Interviewer: The target is a pentapeptide repeat-containing protein from Rhodobacterales.

Target sequence: MLGRCSGCTFEQMDLTGRKLTGIDLTEAQLRDVDFSEAGLNLSLFDQATLENVSFASADLTGASFTGAKLINVTFENAVLKAAVFEDAILIDTDLDAGIYCNTQVPDETMVSTECD

Starting minibinder: NNPDDPSNRETIRVLTPYFDAYEERLKAGEEISKAERKRFLHWMIAYELASNDQKMIAEIRRLAAQ

The two are predicted to dock like this:
Amino acid sequence: MLGRCSGCTFEQMDLTGRKLTGIDLTEAQLRDVDFSEAGLNLSLFDQATLENVSFASADLTGASFTGAKLINVTFENAVLKAAVFEDAILIDTDLDAGIYCNTQVPDETMVSTECD
Amino acid sequence: NNPDDPSNRETIRVLTPYFDAYEERLKAGEEISKAERKRFLHWMIAYELASNDQKMIAEIRRLAAQ
């Protein structure tokens, strides 16, 4: 685990391409943050609020968004292998744009369409 | 899945000591919270996908089911 900032507030940050494996952002508040192409394997966003956040092409393998609120969040080409979105609230957010393998979507359904 | 892929190697590297520690807690009879059990199951899937190694996970699943 590389870092912890539980309950932190992040605004207007460019974290593109960063290596953030295992970062703990549980209950964090993120607004206008760019995680495009970031390595976020095993990251924790449980109960976090994310507004205007990009995960485009990010690696979210094993990441958790349990109970998170996602407002205008981009997942285009994000790797969502073993990612969890249980009880997540998605507003203006297209989760289907990501790459699914054993991915738990908000209604607790497991989707395994792209395990290559 | 390619275990030599940097993403898969990083996942394996981080999770191996986590699962070793979890197993020892179970063997010691430690009571594991509901939240930690959910995280364990979540990360077990990630590990299996990254490693293609289901034997280690099967032993931990057996211990967790007690």
């Amino acid at each position: 685990m590389l870092g912890r900032c539980s309950g932190c507030t992040f605004e207007q940050m460019d974290l593109t391409g960063r290596k953030l494996t295992g970062i703990d952002l549980t209950e964090a508040q993120l607004r206008d943050v760019d995680f495009s192409e970031a390595g976020l394997n095993l990251s924790l966003f449980d109960q976090a609020t994310l507004e205007n956040v990009s995960f485009a092409s990010a690696d979210l393998t094993g990441a958790s968004f349990t109970g998170a609120k996602l407002i205008n969040v981009t997942f285009e080409n994000a790797v969502l292998k073993a990612a969890v979105f249980e009880d997540a609230i998605l507003i203006d957010t297209d989760l289907d744009a990501g790459i699914y393998c054993n991915t738990q979507v908000p209604d607790e359904t497991m989707v395994s369409t792209e395990c290559d | 899945n390619n275990p030599d892929d940097p993403s898969n190697r990083e996942t394996i590297r981080v999770l191996t000591p986590y699962f070793d520690a979890y197993e020892e807690r179970l063997k010691a009879g430690e009571e594991i919270s509901k939240a930690e059990r959910k995280r364990f199951l979540h990360w077990m899937i990630a590990y299996e996908l990254a490693s293609n190694d289901q034997k280690m996970i099967a032993e931990i699943r057996r211990l967790a089911a007690q």

Designer: All structures and binding effects here are computed predictions that only experiments could confirm.

Interviewer: Relative to the starting design, would the binder mutation W43Y be expected to raise or lower binding?

Designer: Neither; predicted binding is about the same. Tryptophan and tyrosine at this helix 2 position both rest against target L42. Tyrosine loses a hydrogen bond to the backbone of target G62, but new contacts elsewhere, including binder R39 with target L44, may compensate. The starting design remains the parent sequence, the one each round builds on.

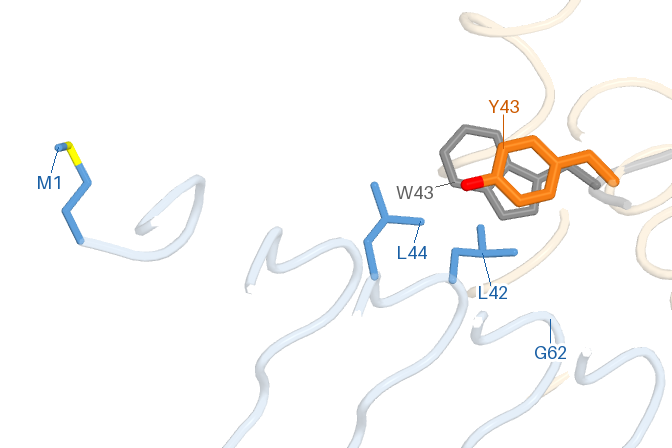
W43Y near target M1, L42, L44 and G62, with the old side chain gray, the new one orange and target residues blue. The close-ups each come from a single predicted structure, whose polar contacts are dashed; only those that persist from model to model count as bonds in the text.

Interviewer: Should the L15W variant bind worse than the parent sequence?

Designer: Yes, it is predicted to bind worse. L15, on helix 1, sits against target L42, and with tryptophan there the binder has no reliable placement. The large ring may not fit where leucine does, so L15 stays.

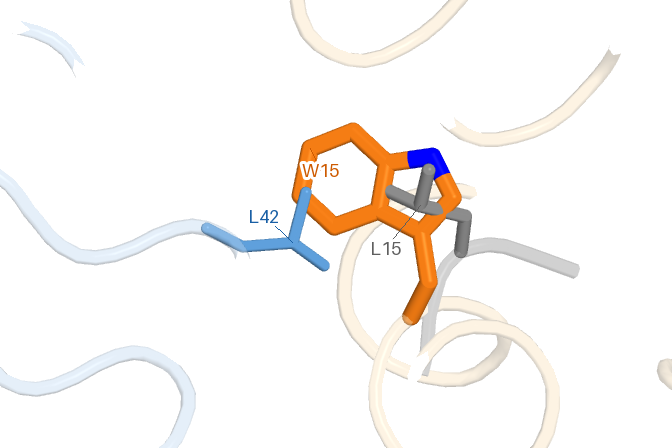
L15W beside target L42.

Interviewer: How would you categorise A46V: affinity-enhancing, affinity-reducing or neutral?

Designer: Affinity-enhancing, by prediction, so it joins the parent sequence. Alanine on helix 2 only grazes target L42, T61, G62 and A82, whereas valine settles against L42 and G62. Its extra methyl groups probably fill spare room, apparently outweighing the hydrogen bonds that binder H42 and W43 lose to the backbone of target G62.

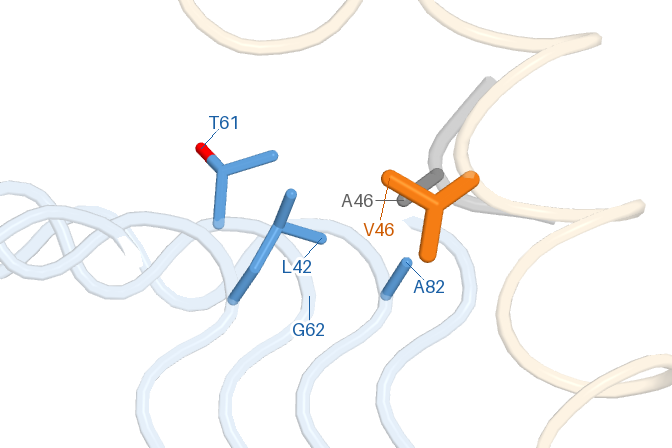
A46V among target L42, T61, G62 and A82.

Interviewer: What does A50T do to the interaction?

Designer: It tightens the modelled interaction and is carried forward. Alanine at this helix 2 position has no consistent partner, while threonine just brushes target T61 and K81. Elsewhere, binder T11 gains contact with target L42, and binder V14 and V46 each lose a contact. A small polar group may suit these polar neighbours, but the contacts do not clearly explain the gain.

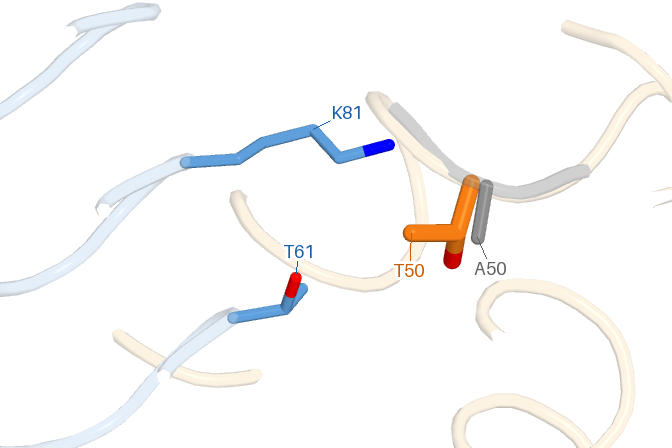
A50T near target T61 and K81.

Interviewer: Would R39I be expected to raise or lower binding?

Designer: Lower it, most likely, and by a lot, so R39 stays. This helix 2 arginine only skims target M1 and L44, and isoleucine makes no lasting contact. Binder L49 also leaves target K81. Arginine's reach or charge may matter, though such light contacts hardly account for so large a drop.

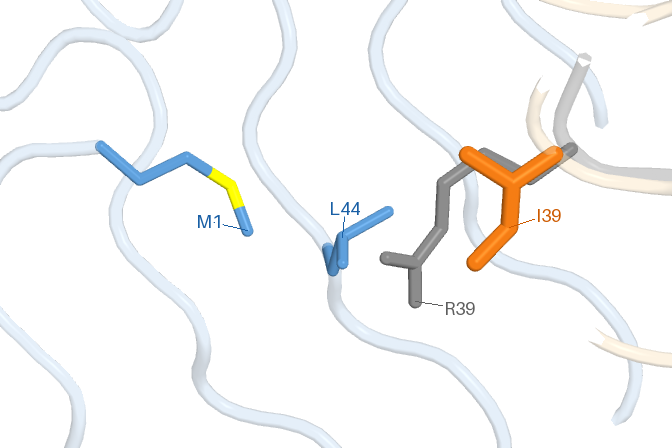
R39I near target M1 and L44.

Interviewer: Should E10W/V14W bind worse than the parent sequence?

Designer: Yes, far worse in the prediction, and the pair is dropped. On helix 1, E10 lies against target T21 and hydrogen-bonds to it, while V14 meets target L42. The variant has no dependable bound arrangement. Two bulky rings may crowd this face of the helix, but neither mutation can be blamed individually.

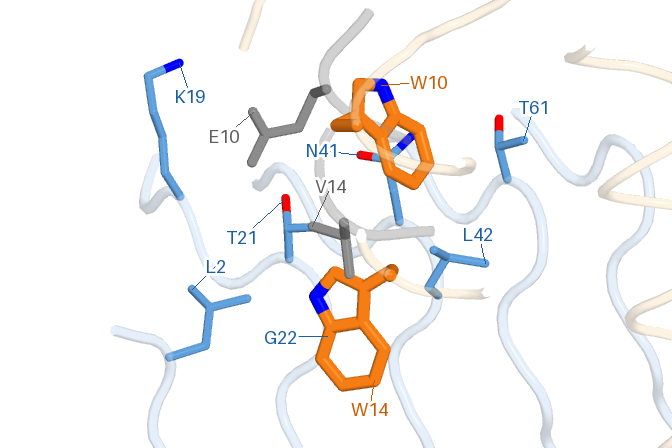
E10W/V14W with target L2, K19, T21, G22, N41, L42 and T61.

Interviewer: Is W43Y/L49T affinity-enhancing, affinity-reducing or neutral?

Designer: It is predicted to enhance affinity, and both mutations enter the parent sequence. Y43 keeps tryptophan's contact with target L42. Further along helix 2, L49 leans on target K81 and N102; threonine instead meets A82 and hydrogen-bonds to N102, which a leucine side chain cannot do. Binder D5, in a loop, also gains a salt bridge to target K81. Since W43Y was neutral earlier, L49T looks the likelier contributor, though this round does not isolate it.

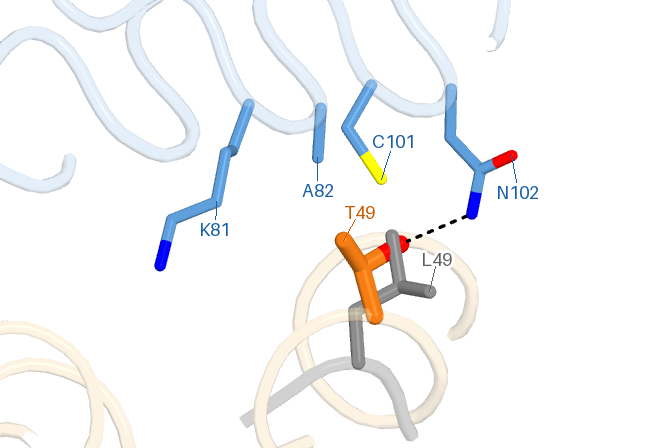
L49T among target K81, A82, C101 and N102.

Interviewer: Tell me what E10A/L15N does to the interaction.

Designer: It greatly loosens the computed interaction and is discarded. No trustworthy placement emerges. Alanine cannot make E10's hydrogen bond to target T21, and asparagine puts a polar amide where L15 meets the hydrophobic target L42. Either mutation, or both, could be responsible.

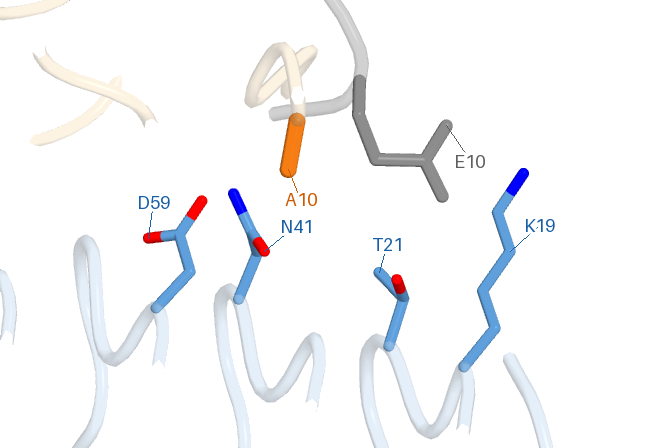
E10A, with the variant laid onto the parent's pose, near target K19, T21, N41 and D59.

Interviewer: Would you expect E10H to raise or lower binding?

Designer: I would expect it to lower binding, so E10 stays. Histidine preserves both the contact and the hydrogen bond with target T21, but the backbone of binder S7 loses its hydrogen bond to target N41. Helix 1 may sit a little differently, or glutamate's negative charge may better suit the nearby target K19.

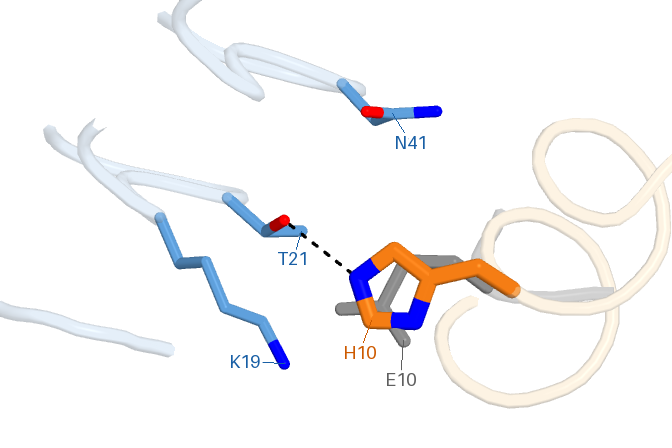
E10H near target K19, T21 and N41.

Interviewer: Should T49L bind worse than the parent sequence?

Designer: Yes, predicted binding is weaker, and T49 is retained. Leucine still touches target A82 and N102, but the hydrogen bond to N102 disappears, as does the salt bridge between binder D5 and target K81. Because Y43 is unchanged, this reversal isolates threonine's benefit, which plausibly comes from its hydroxyl group.

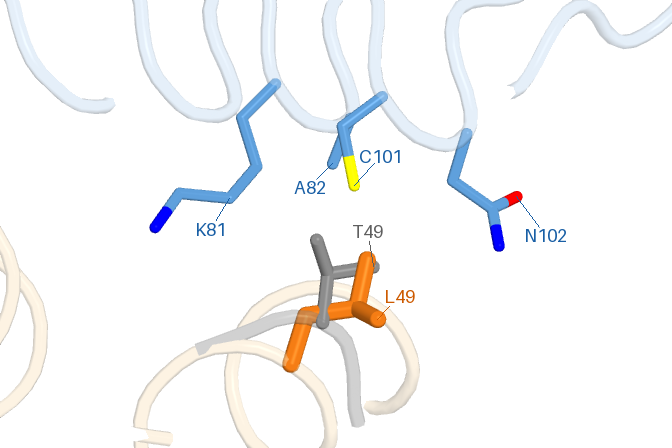
T49L among target K81, A82, C101 and N102.

Interviewer: Which category fits T50I: enhancing, reducing or neutral?

Designer: Affinity-reducing, as modelled, so T50 remains. Both side chains make only glancing contact with target T61. With isoleucine, target K81 loses its salt bridge to binder D5 and its hydrogen bond to binder N8, bonding to binder N1 instead. Threonine may help indirectly, by accommodating the polar groups around that lysine.

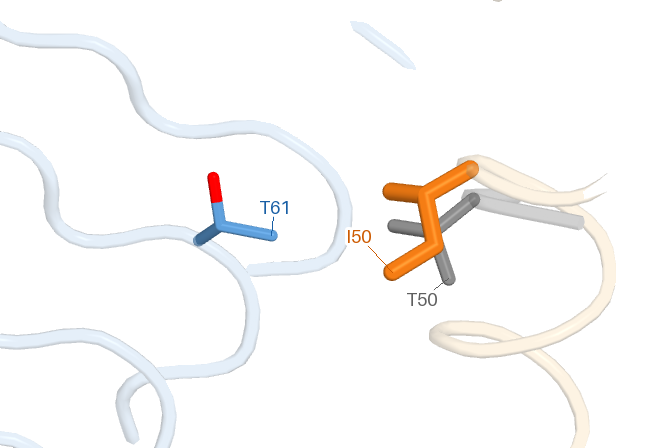
T50I beside target T61.

Interviewer: What does E10H/K38R do to the interaction?

Designer: It is predicted to loosen it, and neither mutation is kept. H10 again holds target T21 while binder S7 loses its backbone hydrogen bond to target N41. On helix 2, K38 forms a salt bridge with target E86 that arginine fails to maintain, despite sharing its charge. E10H is unfavorable alone, so the cost of K38R is uncertain.

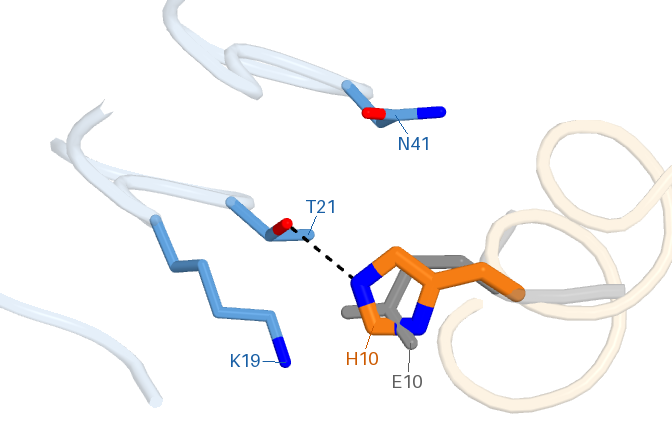
E10H from the E10H/K38R variant, near target K19, T21 and N41.

Interviewer: Is R39I/H42Y expected to raise or lower binding?

Designer: Lower it sharply, according to the prediction, so the parent sequence stands. There, R39 lies against target L44, while H42, also on helix 2, contacts target G62 and V84 and hydrogen-bonds to the backbone of A82. The variant cannot be placed reliably. R39I was already very damaging alone, so this says little about tyrosine at 42.

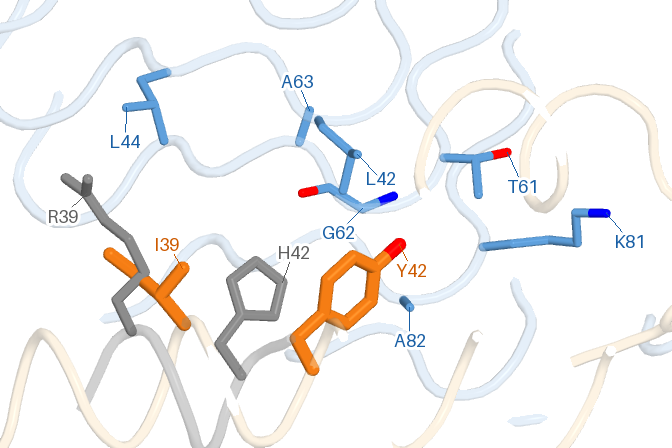
R39I/H42Y laid onto the parent's pose, with target L42, L44, T61, G62, A63, K81 and A82.

Interviewer: Should I45Y bind worse than the parent sequence?

Designer: Yes, it is expected to bind worse and is set aside. I45, on helix 2, scarcely reaches target A82 and N102. Tyrosine presses against both, extends to target M110 and hydrogen-bonds to the N102 backbone. However, the hydrogen bond from binder H42 moves from the backbone of target A82 to that of G62. The added contacts may come at the price of disturbing that histidine.

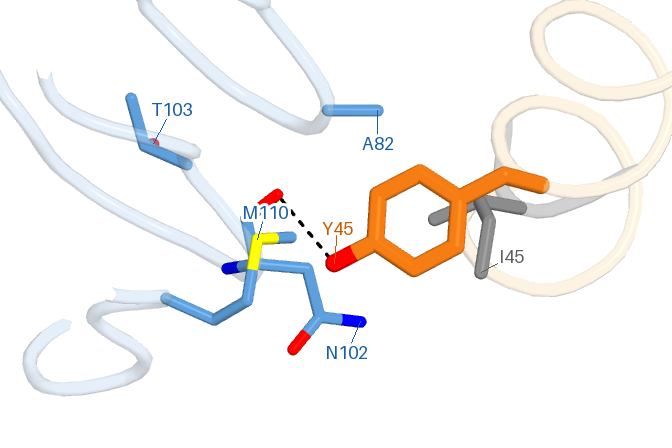
I45Y with target A82, N102, T103 and M110.

Interviewer: How would you categorise the effect of N8Q/H42I on affinity?

Designer: Strongly affinity-reducing in the prediction, so both are rejected. N8, on helix 1, hydrogen-bonds to target K81, whereas the longer glutamine finds no stable partner. I42 retains target V84 but gives up G62 and the bond to the A82 backbone. Binder D5, S7 and E10 also lose polar links, suggesting a wider disturbance that cannot be assigned to either mutation.

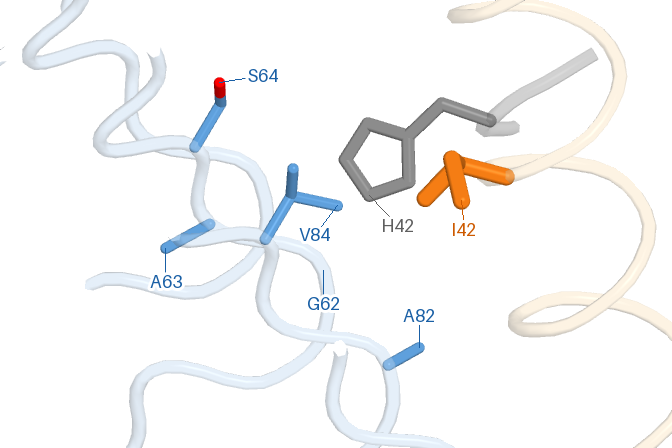
H42I with target G62, A63, S64, A82 and V84.

Interviewer: Say what H42W/Y43W does to the interaction.

Designer: It loosens the modelled interaction greatly and is not adopted. W42 keeps histidine's contacts and adds target L44, A63 and S64. W43 keeps target L42 and adds M1, and binder E10 gains a salt bridge to target K19. These contacts do not explain the loss, though adjacent tryptophans might strain the fit.

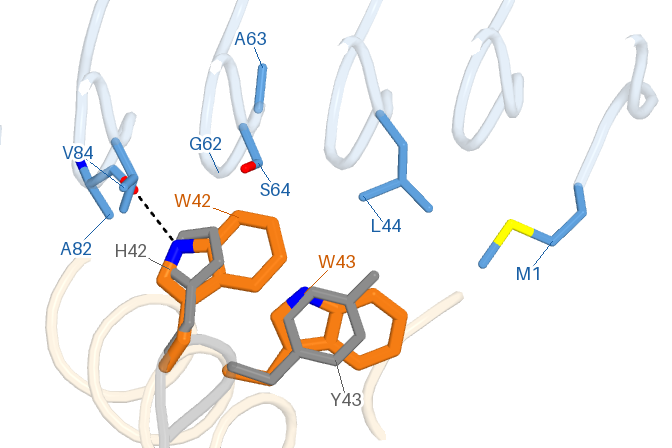
H42W/Y43W with target M1, L44, G62, A63, S64, A82 and V84.

Interviewer: Which design comes out best overall?

Designer: The one carrying W43Y/A46V/L49T/A50T, which is predicted to bind far better than the starting design, with a confidently modelled interface.

Final sequence: NNPDDPSNRETIRVLTPYFDAYEERLKAGEEISKAERKRFLHYMIVYETTSNDQKMIAEIRRLAAQ

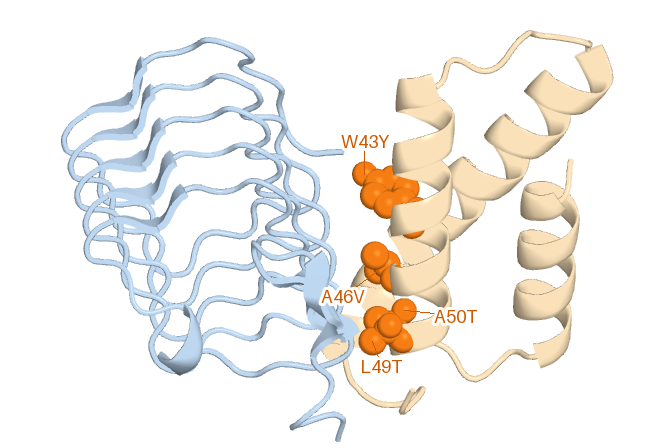
The whole final complex, with the target pale blue, the binder pale orange and the side chains of W43Y/A46V/L49T/A50T as orange spheres.

Interviewer: What does this target want from a binder?

Designer: The predictions favor a hydrophobic cluster around target L42, supplied by binder V14, L15, V46 and an aromatic residue at 43, either tyrosine or tryptophan. Valine at 46 appears to fill space that alanine leaves open.

Around that cluster they favor polar side chains. Binder S7 and T11 hydrogen-bond to target N41, E10 to target T21, and H42 to the backbone of target A82. Binder D5 and N8 engage target K81, K38 pairs with target E86, and the long R39 reaches target L44. Threonine is preferred at 49, where it bonds to target N102, and at 50, where its role is less clear.

They disfavor tryptophan at 15, tyrosine at 45, histidine at 10, and the hydrophobic replacements tried for R39, T49 and T50. Every variant that changes H42 also fares far worse, though always with a second mutation present. Overall, the predictions favor modest changes in size and well-placed hydroxyl groups over extra bulk, even when that bulk touches more of the target.